# Fitting a helical minibinder to a MoaD family protein

The site on this MoaD family protein from Halobacteroidaceae posed a mixed chemical problem. Hydrophobic side chains lay among positively charged ones, and much of the surface consisted of loops, including a glycine-rich tail. A binder had to cover the nonpolar parts without stranding polar groups that would otherwise bond to water.

Target sequence: MKVKLLATLRDITDCKEVCLEASNINQVIDELIAEYGSAMENKLLDDKEVRESLTILVNGRNILYLDGLETELKTKDVVTIFPRVAGG

Starting sequence of the 76-residue binder: DVSFRGMSKKEVLSFVKREEKNIMKLVDKGKFIRALRILNRYMDAVQLWAPEDGVKDIQEITTFLAELYDEVASLQ

This is the structural model for those sequences.
């Protein structure tokens, strides 16, 4: 599937989107860290857990309204990830 | 404080497109964090509104918001 990485995440990948194979959001996170290393890990994880400050969408729907990190993915799904500004 | 309750998908899309100029005015004044927080609030409102009003396929709206967010973040 297509994974769009925006804002400061795009600085790590040098592109807005990458293609990868994953069955759920947890696997997307794992594959991104495997590909881009500790710089990506530092942006996505806090103390080995996925940061609550990330916005993660599947086909425009925030995973908070789906199954969270266990949200299942299909080949044609589009995942979008970017860090949320704190506050509000 | 934004709510899209009762609005159609077309009306919400039109709203977020009109708000782009207000967002960019904040950017022009150097108020990037304010602009990003407003965009977060719009995204939150879209996420609440769509299932409550039975609106399907919000990807055009969320893509517009996400791309504007990315643009603002890249300019700061």

All structures and outcomes here were computed rather than measured, and real binding may differ. Each design was made from, and compared with, the best one so far, called the parent sequence. Edits always refer to the binder.

## 1. K56D

The predicted effect of K56D on binding, judged against the parent sequence, was neutral. Neither lysine nor aspartate at this loop position made a lasting contact with the target, which probably explains why reversing the charge mattered so little. The edit was not kept.

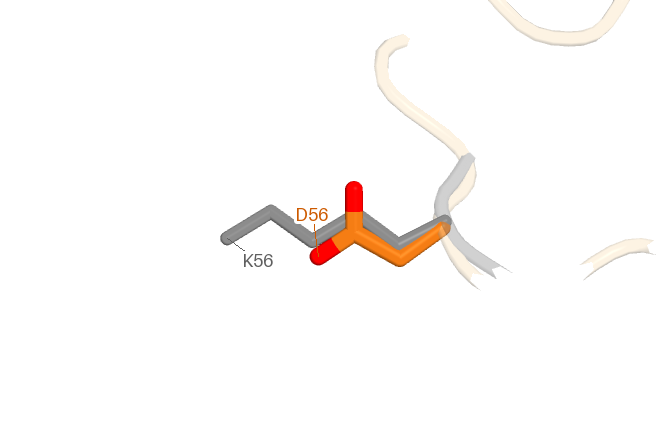
The K56D edit, with the old side chain gray and the new one orange; target residues, blue in close-ups, are too distant to appear here. Only one of the repeated predictions is pictured each time, with dashes for its possible hydrogen bonds; some don't hold up in repeat predictions, and the text doesn't count them.

## 2. A73K

Under A73K, modelled binding to the target was worse. The alanine in helix 3 had rested against target A7, whereas lysine only grazed it, and binder D70 lost its salt bridge to target K16. A long, charged side chain seemed ill suited to a contact made by a single methyl group. Alanine stayed.

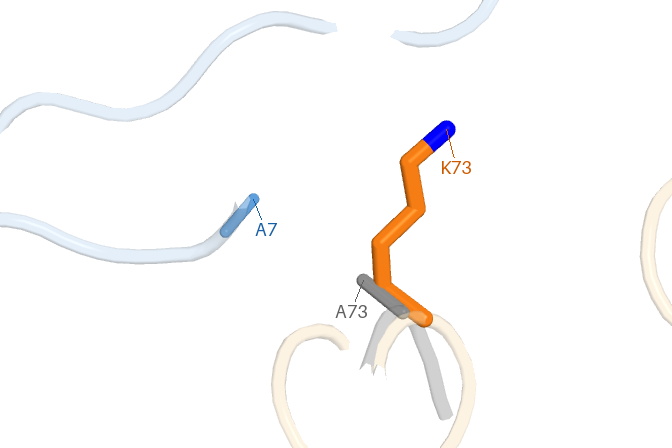
The A73K edit beside target A7.

## 3. Q47I

The Q47I substitution greatly reduced predicted affinity and was discarded. From helix 2, glutamine had hydrogen-bonded to the backbone of target G60 and N62 while lying against R61, N62 and Y65. Isoleucine, whose side chain cannot form hydrogen bonds, kept only the packing with N62 and Y65. Binder I58 also left target G60, although binder M43 reached target F82. Leaving the loop backbone without its polar partner was a likely cost.

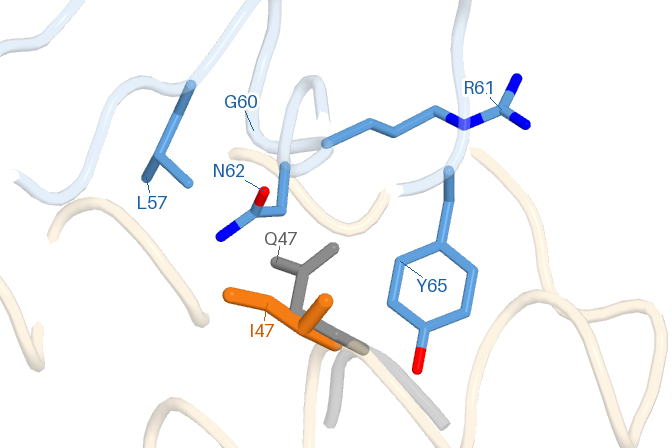
The Q47I edit among target L57, G60, R61, N62 and Y65.

## 4. L36M

The computed effect of L36M on binding was an improvement. Both leucine and methionine at this helix 2 position touched V85 in the target's tail, so the contacts alone did not explain the gain. The flexible, unbranched methionine may have fitted the valine more comfortably. This design became the parent sequence.

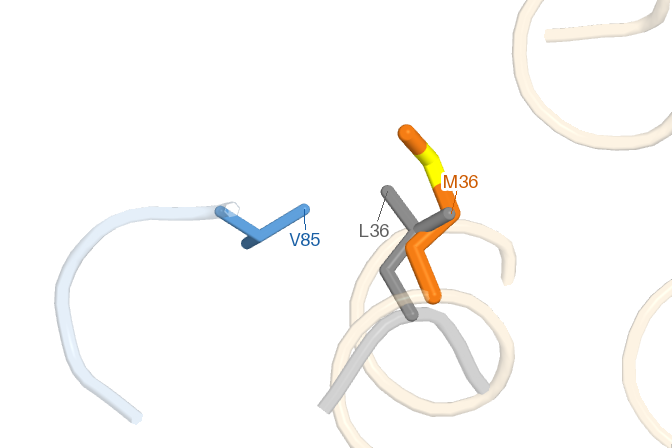
The L36M edit next to target V85.

## 5. D70Q

Under D70Q, predicted binding was essentially unaffected. The aspartate in helix 3 had contacted target L6, hydrogen-bonded to the backbone of A7 and formed a salt bridge with R10. Glutamine preserved the first two interactions and still lay against R10, suggesting that the charge was dispensable while the rest survived. The parent sequence kept aspartate.

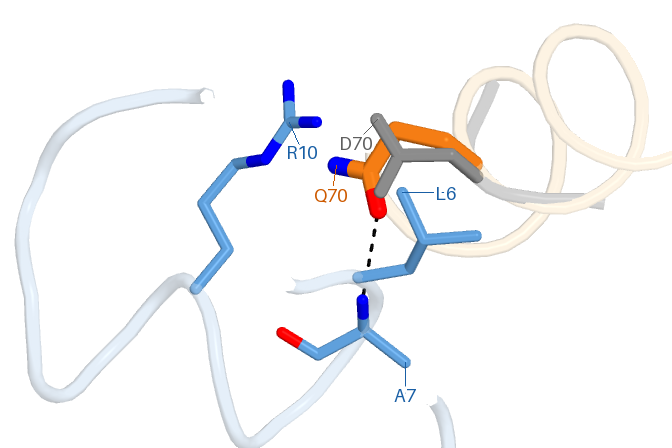
The D70Q edit with target L6, A7 and R10.

## 6. Y69M

The Y69M substitution sharply reduced expected affinity and was rejected. Tyrosine in helix 3 had packed against target F82 and hydrogen-bonded to the backbone of P83 and V85; methionine retained only the F82 contact. Binder R37 and A73 also lost their packing with target V85 and A7, respectively, while binder L48 met target Y65. Hydrophobic bulk alone apparently could not replace a rigid ring tipped with a hydroxyl.

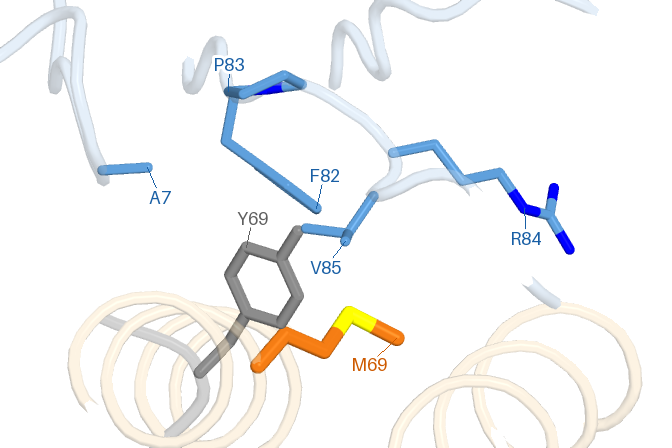
The Y69M edit with target A7, F82, P83, R84 and V85.

## 7. T62Y

The modelled effect of T62Y on binding was a large reduction. Threonine in helix 3 had sat against target G60. Tyrosine touched both G60 and L57 of the target, while binder M43 shifted from target L57 to F82. The ring may have disturbed an already close fit despite gaining a contact. Threonine was retained.

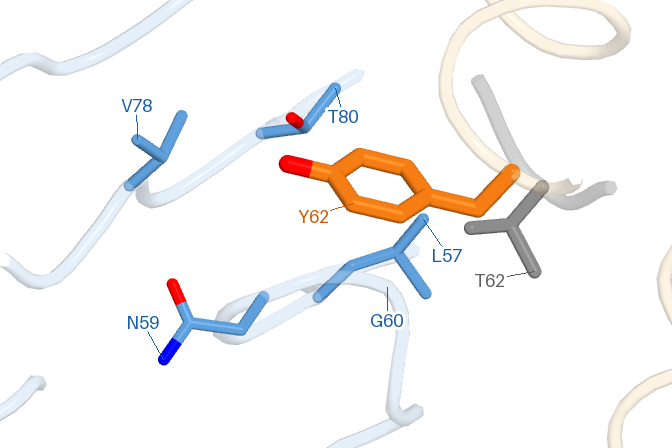
The T62Y edit among target L57, N59, G60, V78 and T80.

## 8. N40E and Y69M

Under N40E and Y69M together, predicted binding was worse, and neither edit was kept. Methionine again lost the tyrosine's bonds to the backbone of target P83 and V85. In helix 2, glutamate preserved the asparagine's contact with target R84 and its bond to the V85 backbone, and added packing against V85. The drop was smaller than with Y69M alone, so N40E seemed to compensate partly, although it was never tested with the tyrosine present.

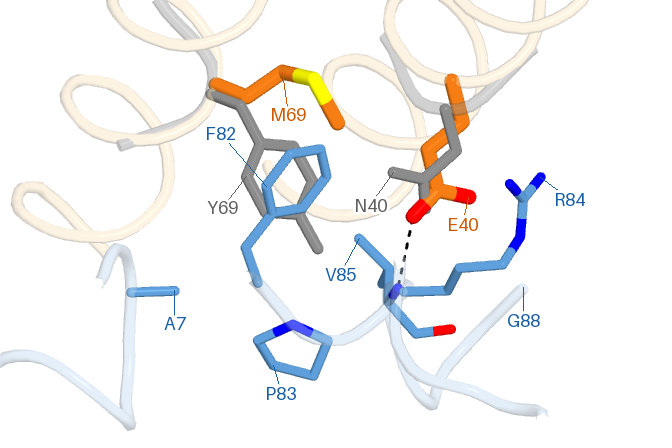
The N40E and Y69M edits with target A7, F82, P83, R84, V85 and G88.

## 9. A66D and D70K

The A66D and D70K substitutions greatly reduced predicted affinity and were dropped. In the parent's helix 3, A66 had lightly brushed target L6 and F82, while D70 engaged target L6, A7 and R10. The edited binder could not be placed reliably, leaving its contacts unknown. A carboxylate near hydrophobic residues and a lysine near an arginine were both plausible liabilities, but their effects could not be separated.

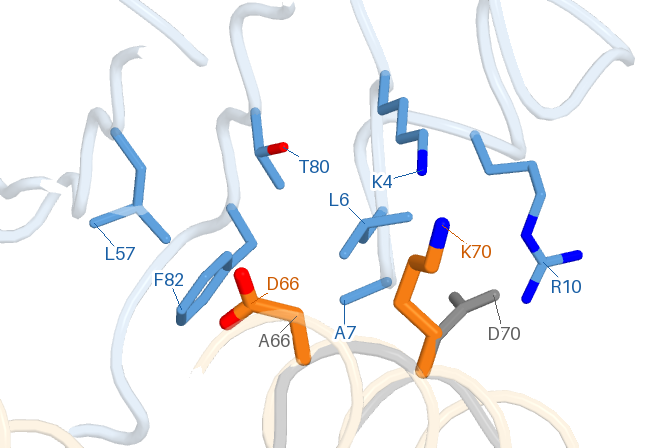
The A66D and D70K edits laid onto the parent's pose, with target K4, L6, A7, R10, L57, T80 and F82.

## 10. A73L

The effect of A73L on computed binding was a large reduction. Leucine still touched target A7, as alanine had, but binder R37 and M43 lost their packing with target V85 and L57, respectively. Taken with A73K, this suggested that extra bulk here, whether charged or nonpolar, unsettled other parts of the interface. Alanine again stayed.

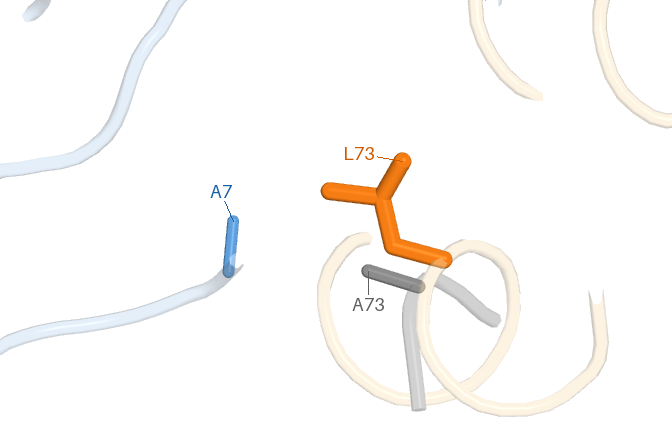
The A73L edit beside target A7.

## 11. Q59K

Under Q59K, expected binding was about the same. Glutamine and lysine in helix 3 both leaned on target N59, and the added charge found no new partner. This contact appeared to tolerate either long polar side chain, and the parent sequence was unchanged.

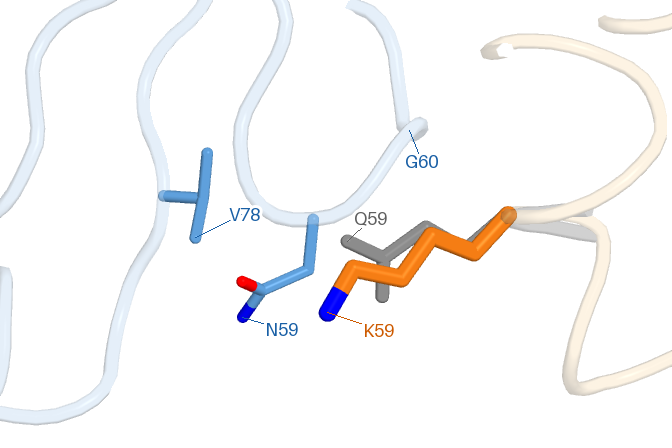
The Q59K edit near target N59, G60 and V78.

## 12. Q59R and T63N

The Q59R and T63N substitutions together enhanced predicted affinity. Arginine maintained the contact with target N59, while asparagine just reached target K4 from a position where threonine had lacked a stable partner. Further along helix 3, binder E67 gained a salt bridge to target K16. A small adjustment of the helix may have helped, but neither edit could be credited alone. Both entered the parent sequence, joining L36M.

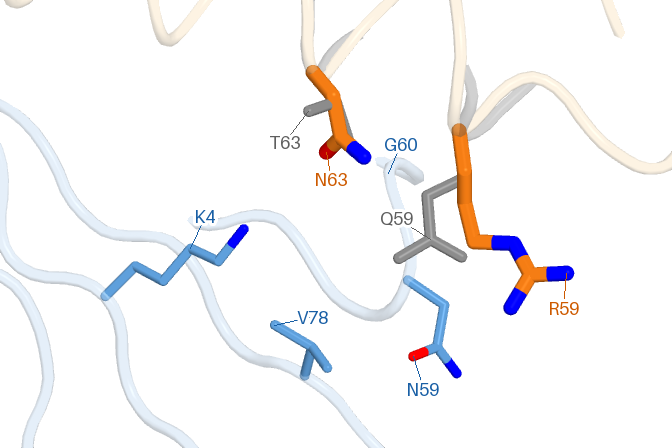
The Q59R and T63N edits with target K4, N59, G60 and V78.

## 13. N40S

The predicted effect of N40S, judged against the new parent sequence, was a reduction in binding. Serine still touched target R84 but lost the asparagine's hydrogen bond to the V85 backbone, probably because it was too short. Binder M43 also left target L57. New contacts from binder Q47 and P51 to target R61, and from binder L48 to target Y65, did not make up the difference. Asparagine was kept.

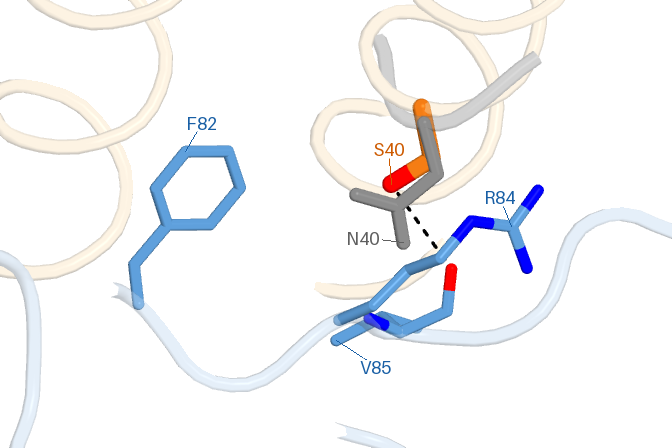
The N40S edit with target F82, R84 and V85.

## 14. P51V

Under P51V, modelled binding was better. Proline, late in helix 2, had only skimmed target R61 and Y65, whereas valine settled against Y65. Its branched hydrocarbon probably offered a better surface for the aromatic side chain, and replacing proline may also have eased the helix backbone. The edit was carried forward.

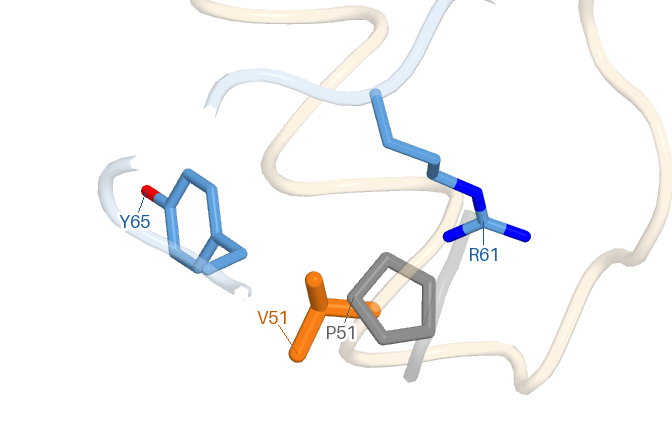
The P51V edit beside target R61 and Y65.

## 15. R37K

The R37K substitution was neutral with respect to predicted affinity. Lysine in helix 2 preserved the arginine's packing against target V85 but lost its hydrogen bond to the backbone of target A86. That bond seemed to contribute little, perhaps because water could readily replace it. Arginine remained in the parent sequence.

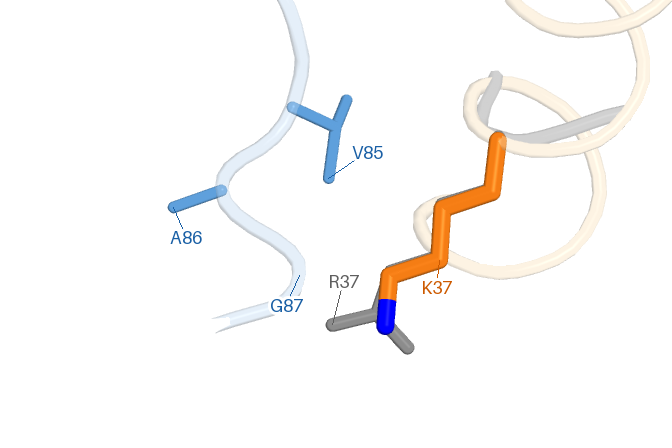
The R37K edit alongside target V85, A86 and G87.

## 16. T62N and N63W

The combined effect of T62N and N63W on computed binding was a large reduction, and both were discarded. The new asparagine kept the threonine's contact with target G60 and added a hydrogen bond to its backbone. Tryptophan, like the residue it replaced, scarcely reached target K4. Binder M43 moved from target L57 to F82, as it had under T62Y. Either the loss of threonine's shape or the added bulk of tryptophan could have been responsible.

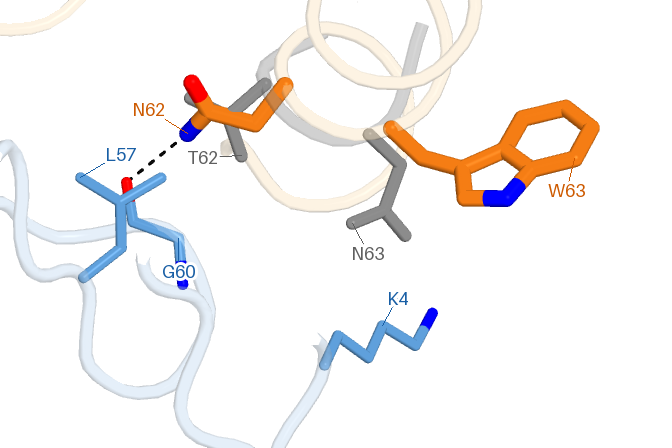
The T62N and N63W edits with target K4, L57 and G60.

## 17. D44E

Under D44E, predicted binding was effectively unchanged. Both acids in helix 2 formed a salt bridge with target R84, whose long side chain presumably accommodated the extra methylene. Binder Y69 lost its bond to the backbone of target V85 without an evident penalty. The edit was not adopted.

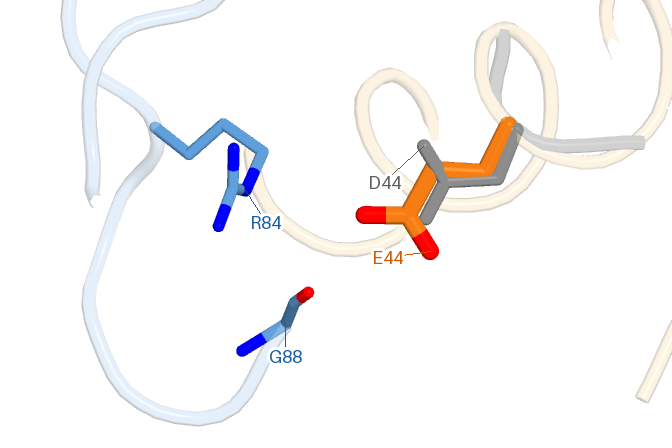
The D44E edit with target R84 and G88.

## 18. Q47N and R59Q

The Q47N and R59Q substitutions reduced expected affinity and were not kept. Asparagine preserved the bonds to the backbone of target G60 and N62 but no longer packed against R61, while the glutamine restored at binder position 59 still touched target N59. Binder M43 gained target F82, and binder Y69 lost its bond to target V85. The shorter reach at position 47 may have mattered, but so might the removal of arginine.

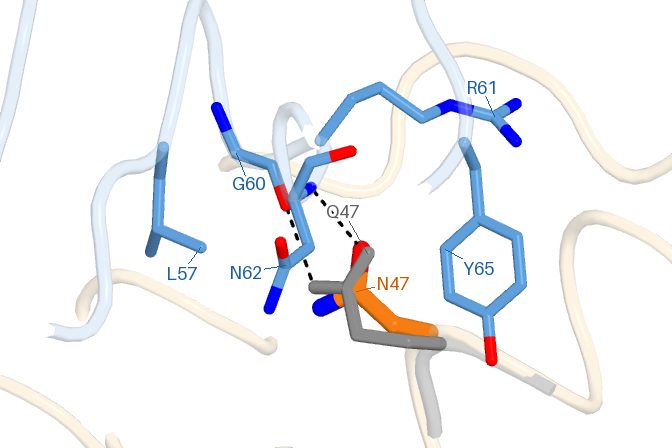
The Q47N edit among target L57, G60, R61, N62 and Y65.

## The best design and what the target favored

The best design was number 14, carrying L36M, P51V, Q59R and T63N. Its predicted binding was far better than that of the starting sequence, and its interface was modelled with confidence.

Final sequence: DVSFRGMSKKEVLSFVKREEKNIMKLVDKGKFIRAMRILNRYMDAVQLWAVEDGVKDIREITNFLAELYDEVASLQ

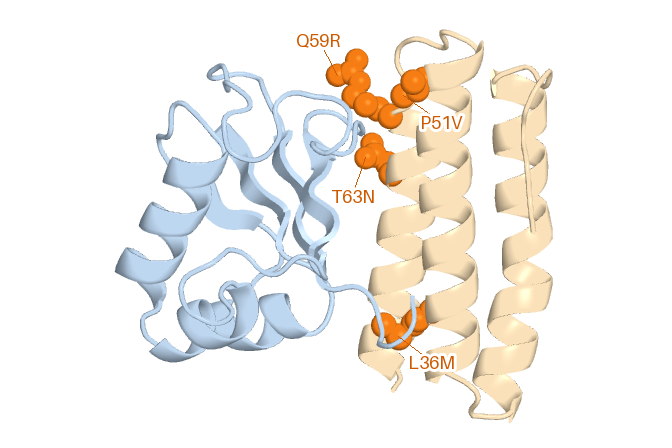
The whole final complex, with the target pale blue, the binder pale orange and side chains that differ from the start shown as orange spheres.

The predictions favored side chains that combined packing with hydrogen bonds to the target's loop backbone: binder Q47 at target G60 and N62, and binder Y69 and N40 along the tail. Around these, they favored nonpolar contacts from binder M36 to target V85 and from binder V51 to target Y65, as well as binder R59 and N63 as a pair. Binder acids D44, E67 and D70 met the target's basic residues, although glutamate served about as well at 44, and glutamine at 70.

The predictions also favored keeping binder T62 and A73 small where they faced target G60 and A7. They argued against bulk at those positions, purely nonpolar replacements at 47 or 69, a short serine at 40, and the pairing of A66D with D70K.